# Side chains at the interface of a minibinder and a DUF4926 domain

The surface covered by this binder was a set of strands carrying hydrophobic and acidic side chains, bordered by a charged loop. It belonged to a DUF4926 domain-containing protein from Bacillales. All structures and outcomes here were computed rather than measured, so even a believable effect on binding remains a prediction.

The target sequence was: MKQYDVVRIIKDDPNNEFTKGQVGTILEVYEDNNYEVEISDKDGITLFLGTISGDYLPQKRWNNIENIRTIFTK

The starting 80-residue minibinder was: SPEADDAIRDLTEEFIEFLAKLRVKQLKIARGEPVDLGGTVIPKDPETKRFLIGELEKEINAGREIRRAMRSAIEEAAAQ

Folding the sequences together gives this model.
Amino acid sequence: MKQYDVVRIIKDDPNNEFTKGQVGTILEVYEDNNYEVEISDKDGITLFLGTISGDYLPQKRWNNIENIRTIFTK
Amino acid sequence: SPEADDAIRDLTEEFIEFLAKLRVKQLKIARGEPVDLGGTVIPKDPETKRFLIGELEKEINAGREIRRAMRSAIEEAAAQ
């Protein structure tokens, strides 16, 4: 995964700050499989902004900008 | 309509990267890292950091409102 990739959360946060199925954008790639992620609703309002482990993110294949268009169109 | 879908896609792609770049600038400011604000800035004191982050937050919110308005206009035009 790289900066500005659109990702879908694959597991709920144990601390209930984000949930499976929410959509976010990678803001920064850290070492050790960690990422700075902004999770937003359909209107672009920030629901969560912080560091998320790659364990909560897709492993190798994530939808790019084309898939975020599908989310926002529908 | 296919025309509305294409326009929404183009709008979405442009705004995602634009807004994300502003968020990255906020992160760099918070960490005291070099950031491009029309010249390279390395913020040092907490008050300057809070001010710059706040100004970027205003810009992010304005961009989101513009995107919402443009998306609504595209959807309305496609519905006529």

The binder's first helix lay across target Tyr4, Leu27 and Glu38, while its second helix reached the loop at target Gly44. Each trial made one substitution in the reference, meaning the best design so far.

## 1. Arg67Phe

With Arg67Phe, the modelled interface improved, and the variant became the reference. Both side chains, on the second helix, only grazed target Lys42 and Asp43, so local contacts did not explain the gain. Elsewhere, binder Phe15, Ile16 and Leu19 settled against target Gly44, Phe72 and Glu38, respectively, while binder Arg64 lost its salt bridge to Glu38 and hydrogen bond to target Thr46.

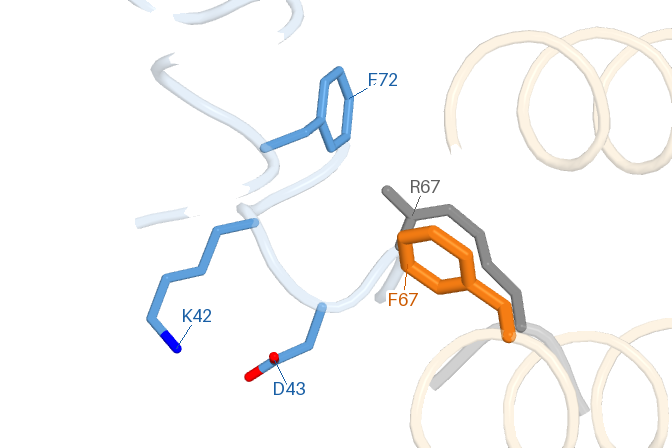
Arg67Phe is shown with the old side chain in gray, the new one in orange, and target Lys42, Asp43 and Phe72 in blue. In every panel, a dashed line is a polar contact in that particular model; a bond that most other predictions lack is treated as absent in the text.

## 2. Phe51Lys

Phe51Lys left the design about as likely to bind, by the model, and was not kept. Neither residue at this second-helix position made lasting contact with the target, which probably explained the tolerance.

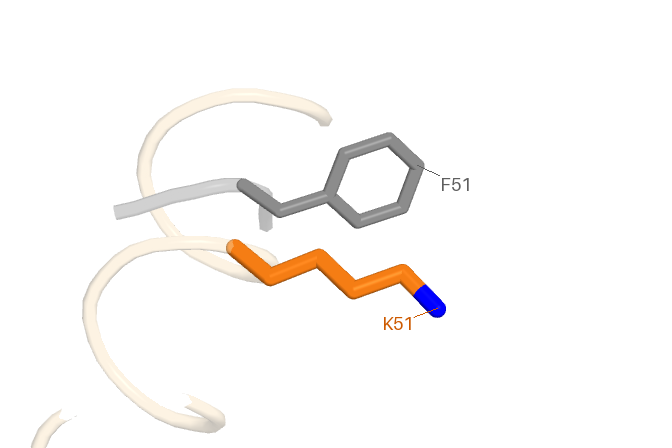
Phe51Lys is shown with no target residue close enough to draw.

## 3. Leu19Tyr

The modelled interface deteriorated sharply with Leu19Tyr. Leucine, on the first helix, had rested against target Glu38, whereas the tyrosine variant could not be placed reliably. A bulky, rigid ring may not have fitted there.

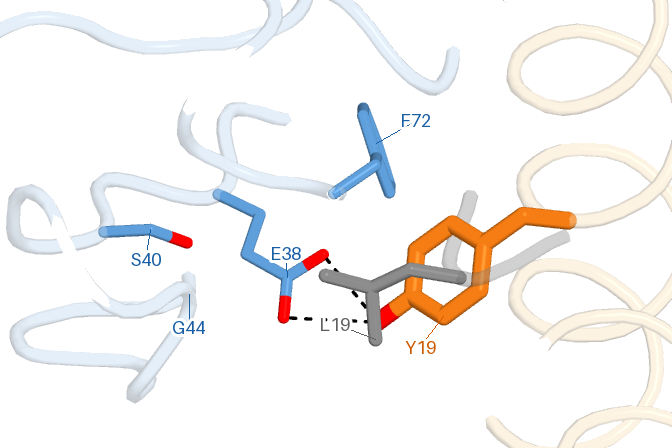
Leu19Tyr appears with target Glu38, Ser40, Gly44 and Phe72.

## 4. Arg64Lys

Arg64Lys made the design less likely to bind, by the model. From the second helix, arginine had hydrogen-bonded to the backbone of target Gly44 and lain against Gly44 and Ile45. The variant's placement was uncertain. Since lysine preserved the charge, arginine's reach or its flat guanidinium group probably mattered.

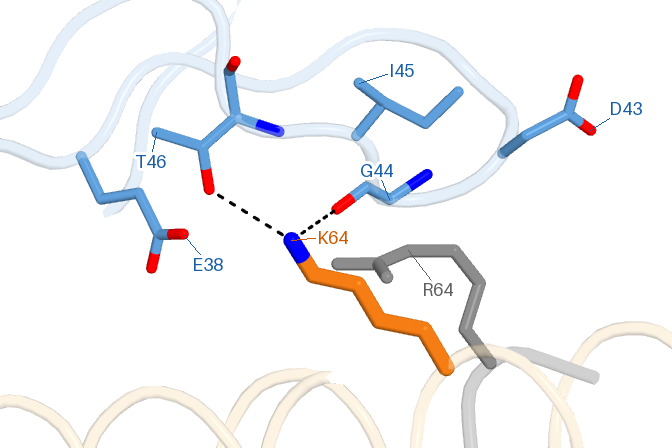
Arg64Lys is drawn beside target Glu38, Asp43, Gly44, Ile45 and Thr46.

## 5. Ile16Glu

Ile16Glu caused a large deterioration in the modelled interface. The first-helix isoleucine had leaned on target Phe72, and with glutamate no dependable arrangement emerged. The cost of taking a carboxylate out of water into a largely nonpolar contact was a likely reason.

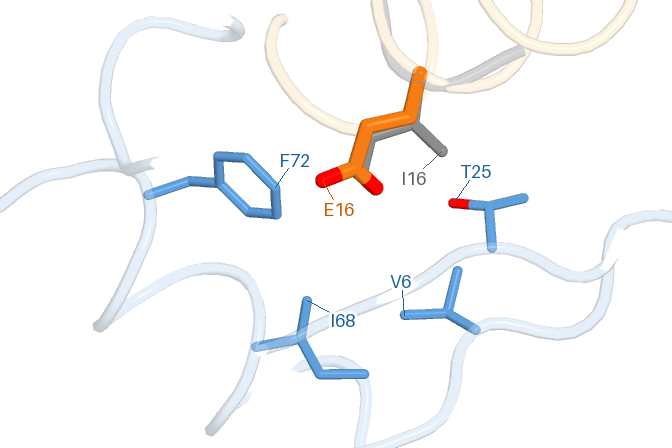
The Ile16Glu variant is laid onto the earlier design's pose, with target Val6, Thr25, Ile68 and Phe72.

## 6. Leu19Lys

By the model, Leu19Lys made binding more likely, and it was carried forward. Lysine kept leucine's packing against target Glu38 and added a salt bridge to it, plus hydrogen bonds to target Ser40, Thr46 and the Gly44 backbone. A slender chain with a positive tip apparently suited this polar site as tyrosine had not. Binder Ile16 and Ala20 also gained contact with target Thr25, while binder Thr12 and Ile16 left target Phe72, and binder Arg9 no longer sat near the like charge of target Arg69.

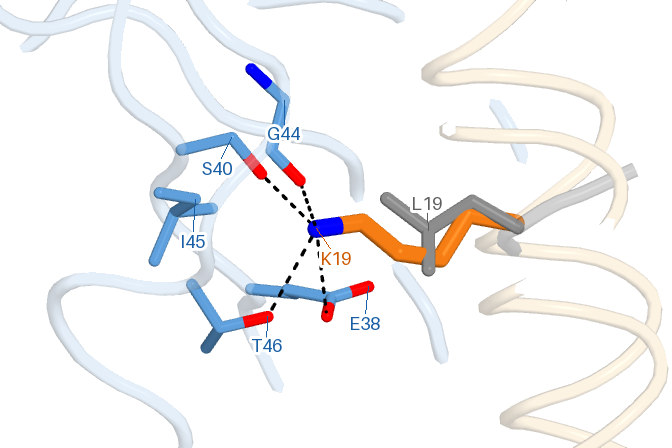
Leu19Lys is shown among target Glu38, Ser40, Gly44, Ile45 and Thr46.

## 7. Arg71His

After Arg71His, the modelled interface deteriorated. The second-helix arginine had packed and formed a salt bridge with target Asp43, and had hydrogen-bonded to the backbone of target Lys42 despite their like charges. Histidine, shorter and mostly neutral, only brushed both. New packing between binder Glu13 and target Ile68 apparently did not compensate.

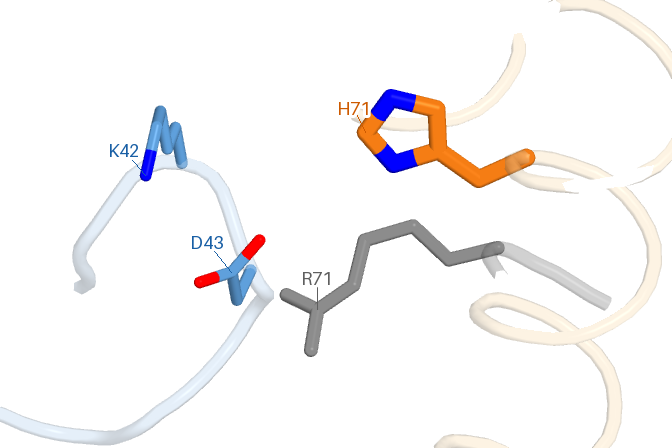
Arg71His appears next to target Lys42 and Asp43.

## 8. Arg23Asn

Arg23Asn left the design far less likely to bind, by the model. Arginine had stretched from the first helix over target Leu27 and Glu38, forming a salt bridge with Glu38 and a hydrogen bond with target Thr46. The variant had no trustworthy pose, plausibly because asparagine lacked both the length and the charge.

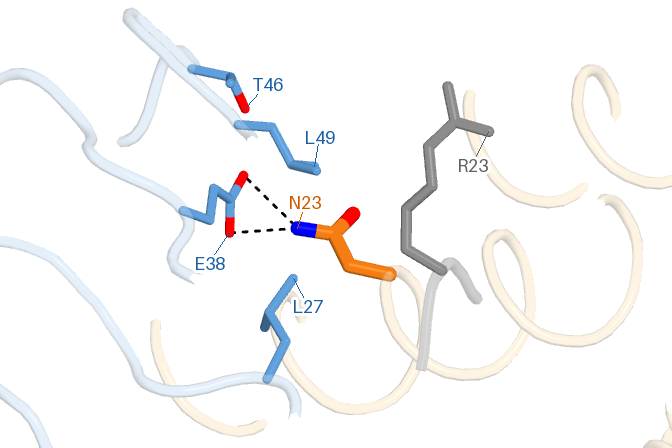
Arg23Asn is drawn with target Leu27, Glu38, Thr46 and Leu49.

## 9. Val24His

The modelled interface held level with Val24His, and the reference stood. Valine, on the first helix, had nestled against target Tyr4 and Leu27. Histidine kept the Tyr4 packing and hydrogen-bonded to target Gln3 and Tyr4, perhaps offsetting the loss of Leu27.

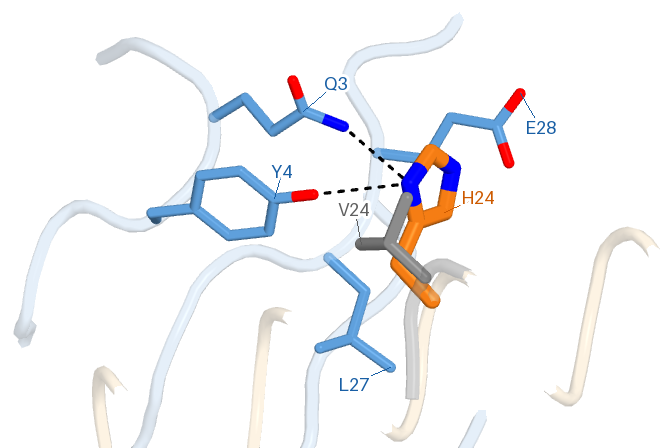
Val24His is shown beside target Gln3, Tyr4, Leu27 and Glu28.

## 10. Val24Asp

Val24Asp made binding much less likely, by the model. Valine's contacts with target Tyr4 and Leu27 gave way to an unreliable placement. Because histidine had been tolerated, polarity alone seemed a poor explanation; a negative charge near target Glu28 was a likelier one.

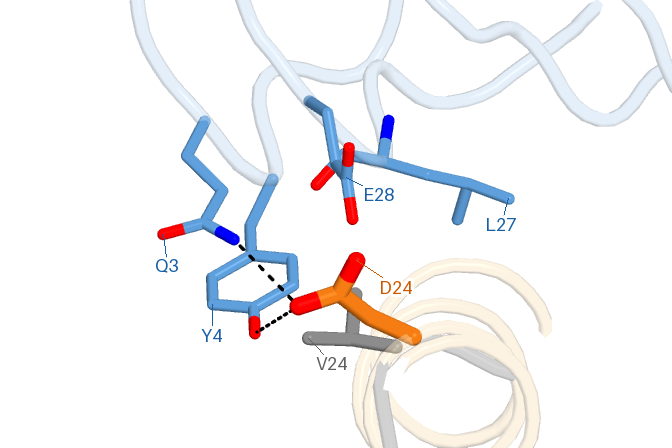
Val24Asp appears with target Gln3, Tyr4, Leu27 and Glu28.

## 11. Thr12Asp

Thr12Asp neither improved nor worsened the modelled interface appreciably, and it was set aside. Threonine, on the first helix, had only skimmed target Lys42, and aspartate held no steady contact. Packing shifted elsewhere, with binder Ile16 trading target Thr25 for Phe72, to little net effect.

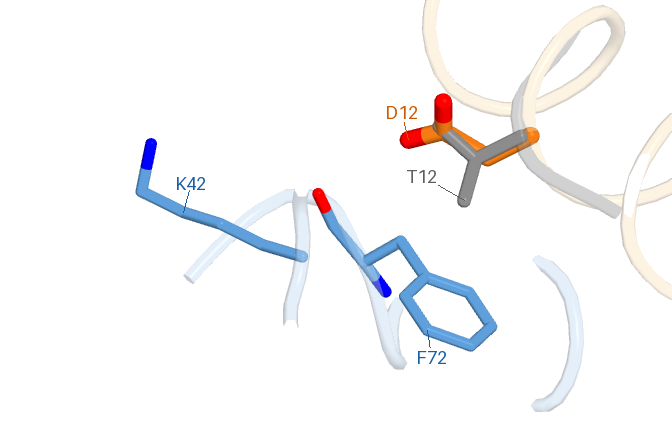
Thr12Asp is shown with the old binder laid onto the new pose, near target Lys42 and Phe72.

## 12. Arg68Lys

With Arg68Lys, binding was about equally likely, by the model, so arginine stayed. It had scarcely reached target Asp43 from the second helix, and lysine found no regular partner. Unlike the same exchange at binder position 64, this one seemed to have little to lose.

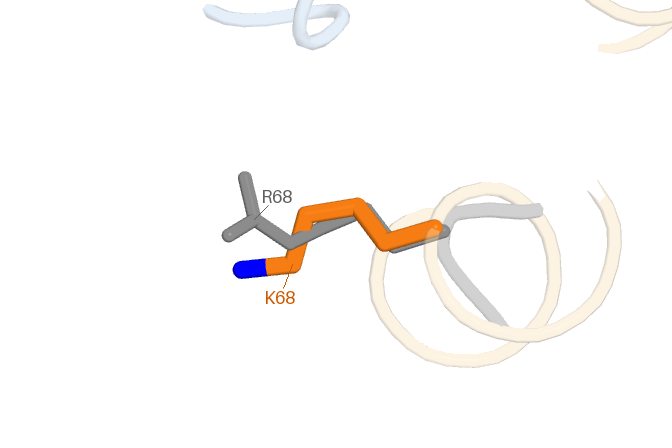
Arg68Lys is shown with the old binder laid onto the new pose and no target residue near enough to draw.

## 13. Phe15Gly

Phe15Gly left the modelled interface about as good as before, and the reference remained. The first-helix ring had lain on target Gly44, whereas glycine made no stable contact. Binder Arg64 gained packing on target Ile45, but other contacts lapsed, including the salt bridge from binder Arg71 to target Asp43. The contacts did not explain why these losses cost so little.

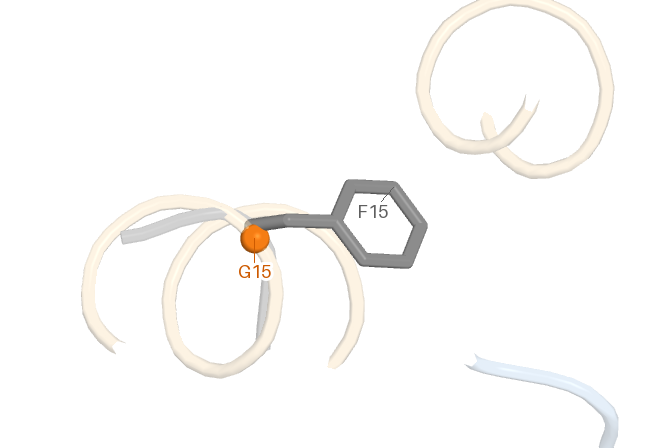
Phe15Gly is shown with the old binder laid onto the new pose, with no target residue in drawing range.

## 14. Ile16Leu

The modelled interface improved greatly with Ile16Leu, which entered the reference. Isoleucine had pressed on target Thr25; leucine only lightly touched target Val23, Thr25 and Ser40, while binder Glu13 gained packing on target Val6. These contacts hardly accounted for so large a gain. Leucine, nonpolar unlike the earlier glutamate, may have sat better in the helix than beta-branched isoleucine.

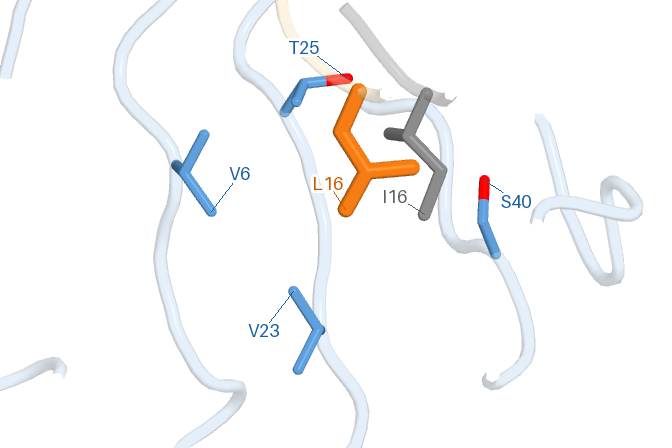
Ile16Leu is drawn among target Val6, Val23, Thr25 and Ser40.

## 15. Ala20His

By the model, Ala20His made the design far less likely to bind. Alanine's methyl group had tucked against target Tyr4 and Thr25, and the histidine variant found no convincing position. The first helix probably lay too close to the strands here to admit a ring.

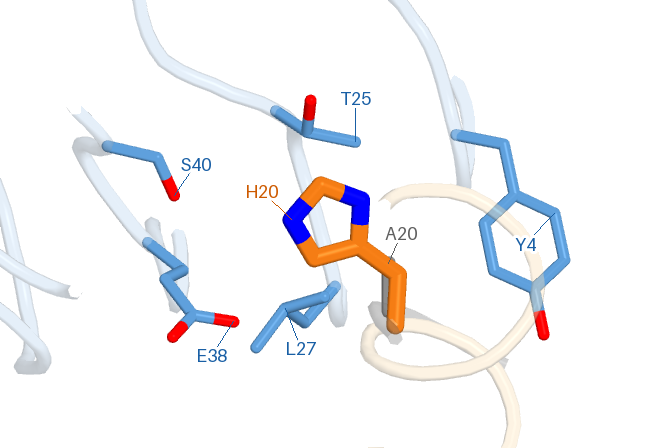
Ala20His appears with target Tyr4, Thr25, Leu27, Glu38 and Ser40.

## 16. Glu13Gln

Glu13Gln made no real difference to the quality of the modelled interface and was not retained. Both side chains reached from the first helix to rest on target Val6, which binder Leu16 now also contacted. The negative charge appeared dispensable.

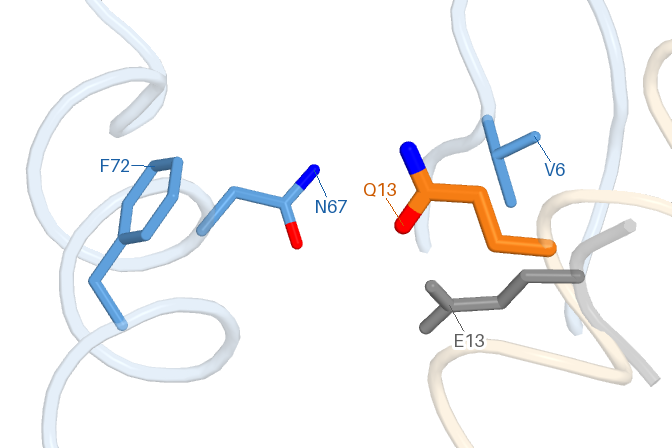
Glu13Gln is shown near target Val6, Asn67 and Phe72.

## What the predictions favored

The best design overall carried Arg67Phe, Leu19Lys and Ile16Leu and was, by the model, far more likely to bind than the start.

Its sequence was: SPEADDAIRDLTEEFLEFKAKLRVKQLKIARGEPVDLGGTVIPKDPETKRFLIGELEKEINAGREIFRAMRSAIEEAAAQ

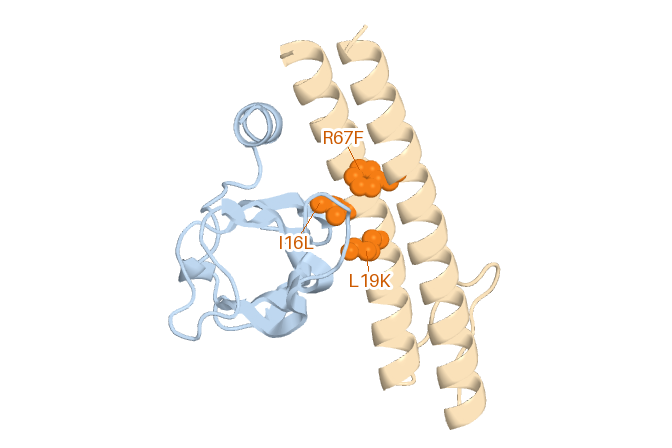
The whole final complex is shown with the target in pale blue, the binder in pale orange, and side chains that differ from the start as orange spheres.

The predictions favored long, positive side chains at binder positions 19 and 23, where lysine and arginine converged on target Glu38 and Thr46. Beside them, the first helix did best with leucine at 16, a small alanine at 20, and valine or histidine at 24 against target Tyr4. On the second helix, the preference was for arginine at 64 and 71 and phenylalanine at 67, along the target loop from Lys42 to Gly44. Binder Arg31 bonded to target Glu28 and Tyr30, but its importance went untested.

Binder positions 12, 13, 15, 51 and 68 each tolerated the one substitution tried. The changes to avoid, according to the predictions, were acidic side chains at 16 or 24, bulky rings at 19 or 20, and shorter replacements for the arginines at 23, 64 and 71.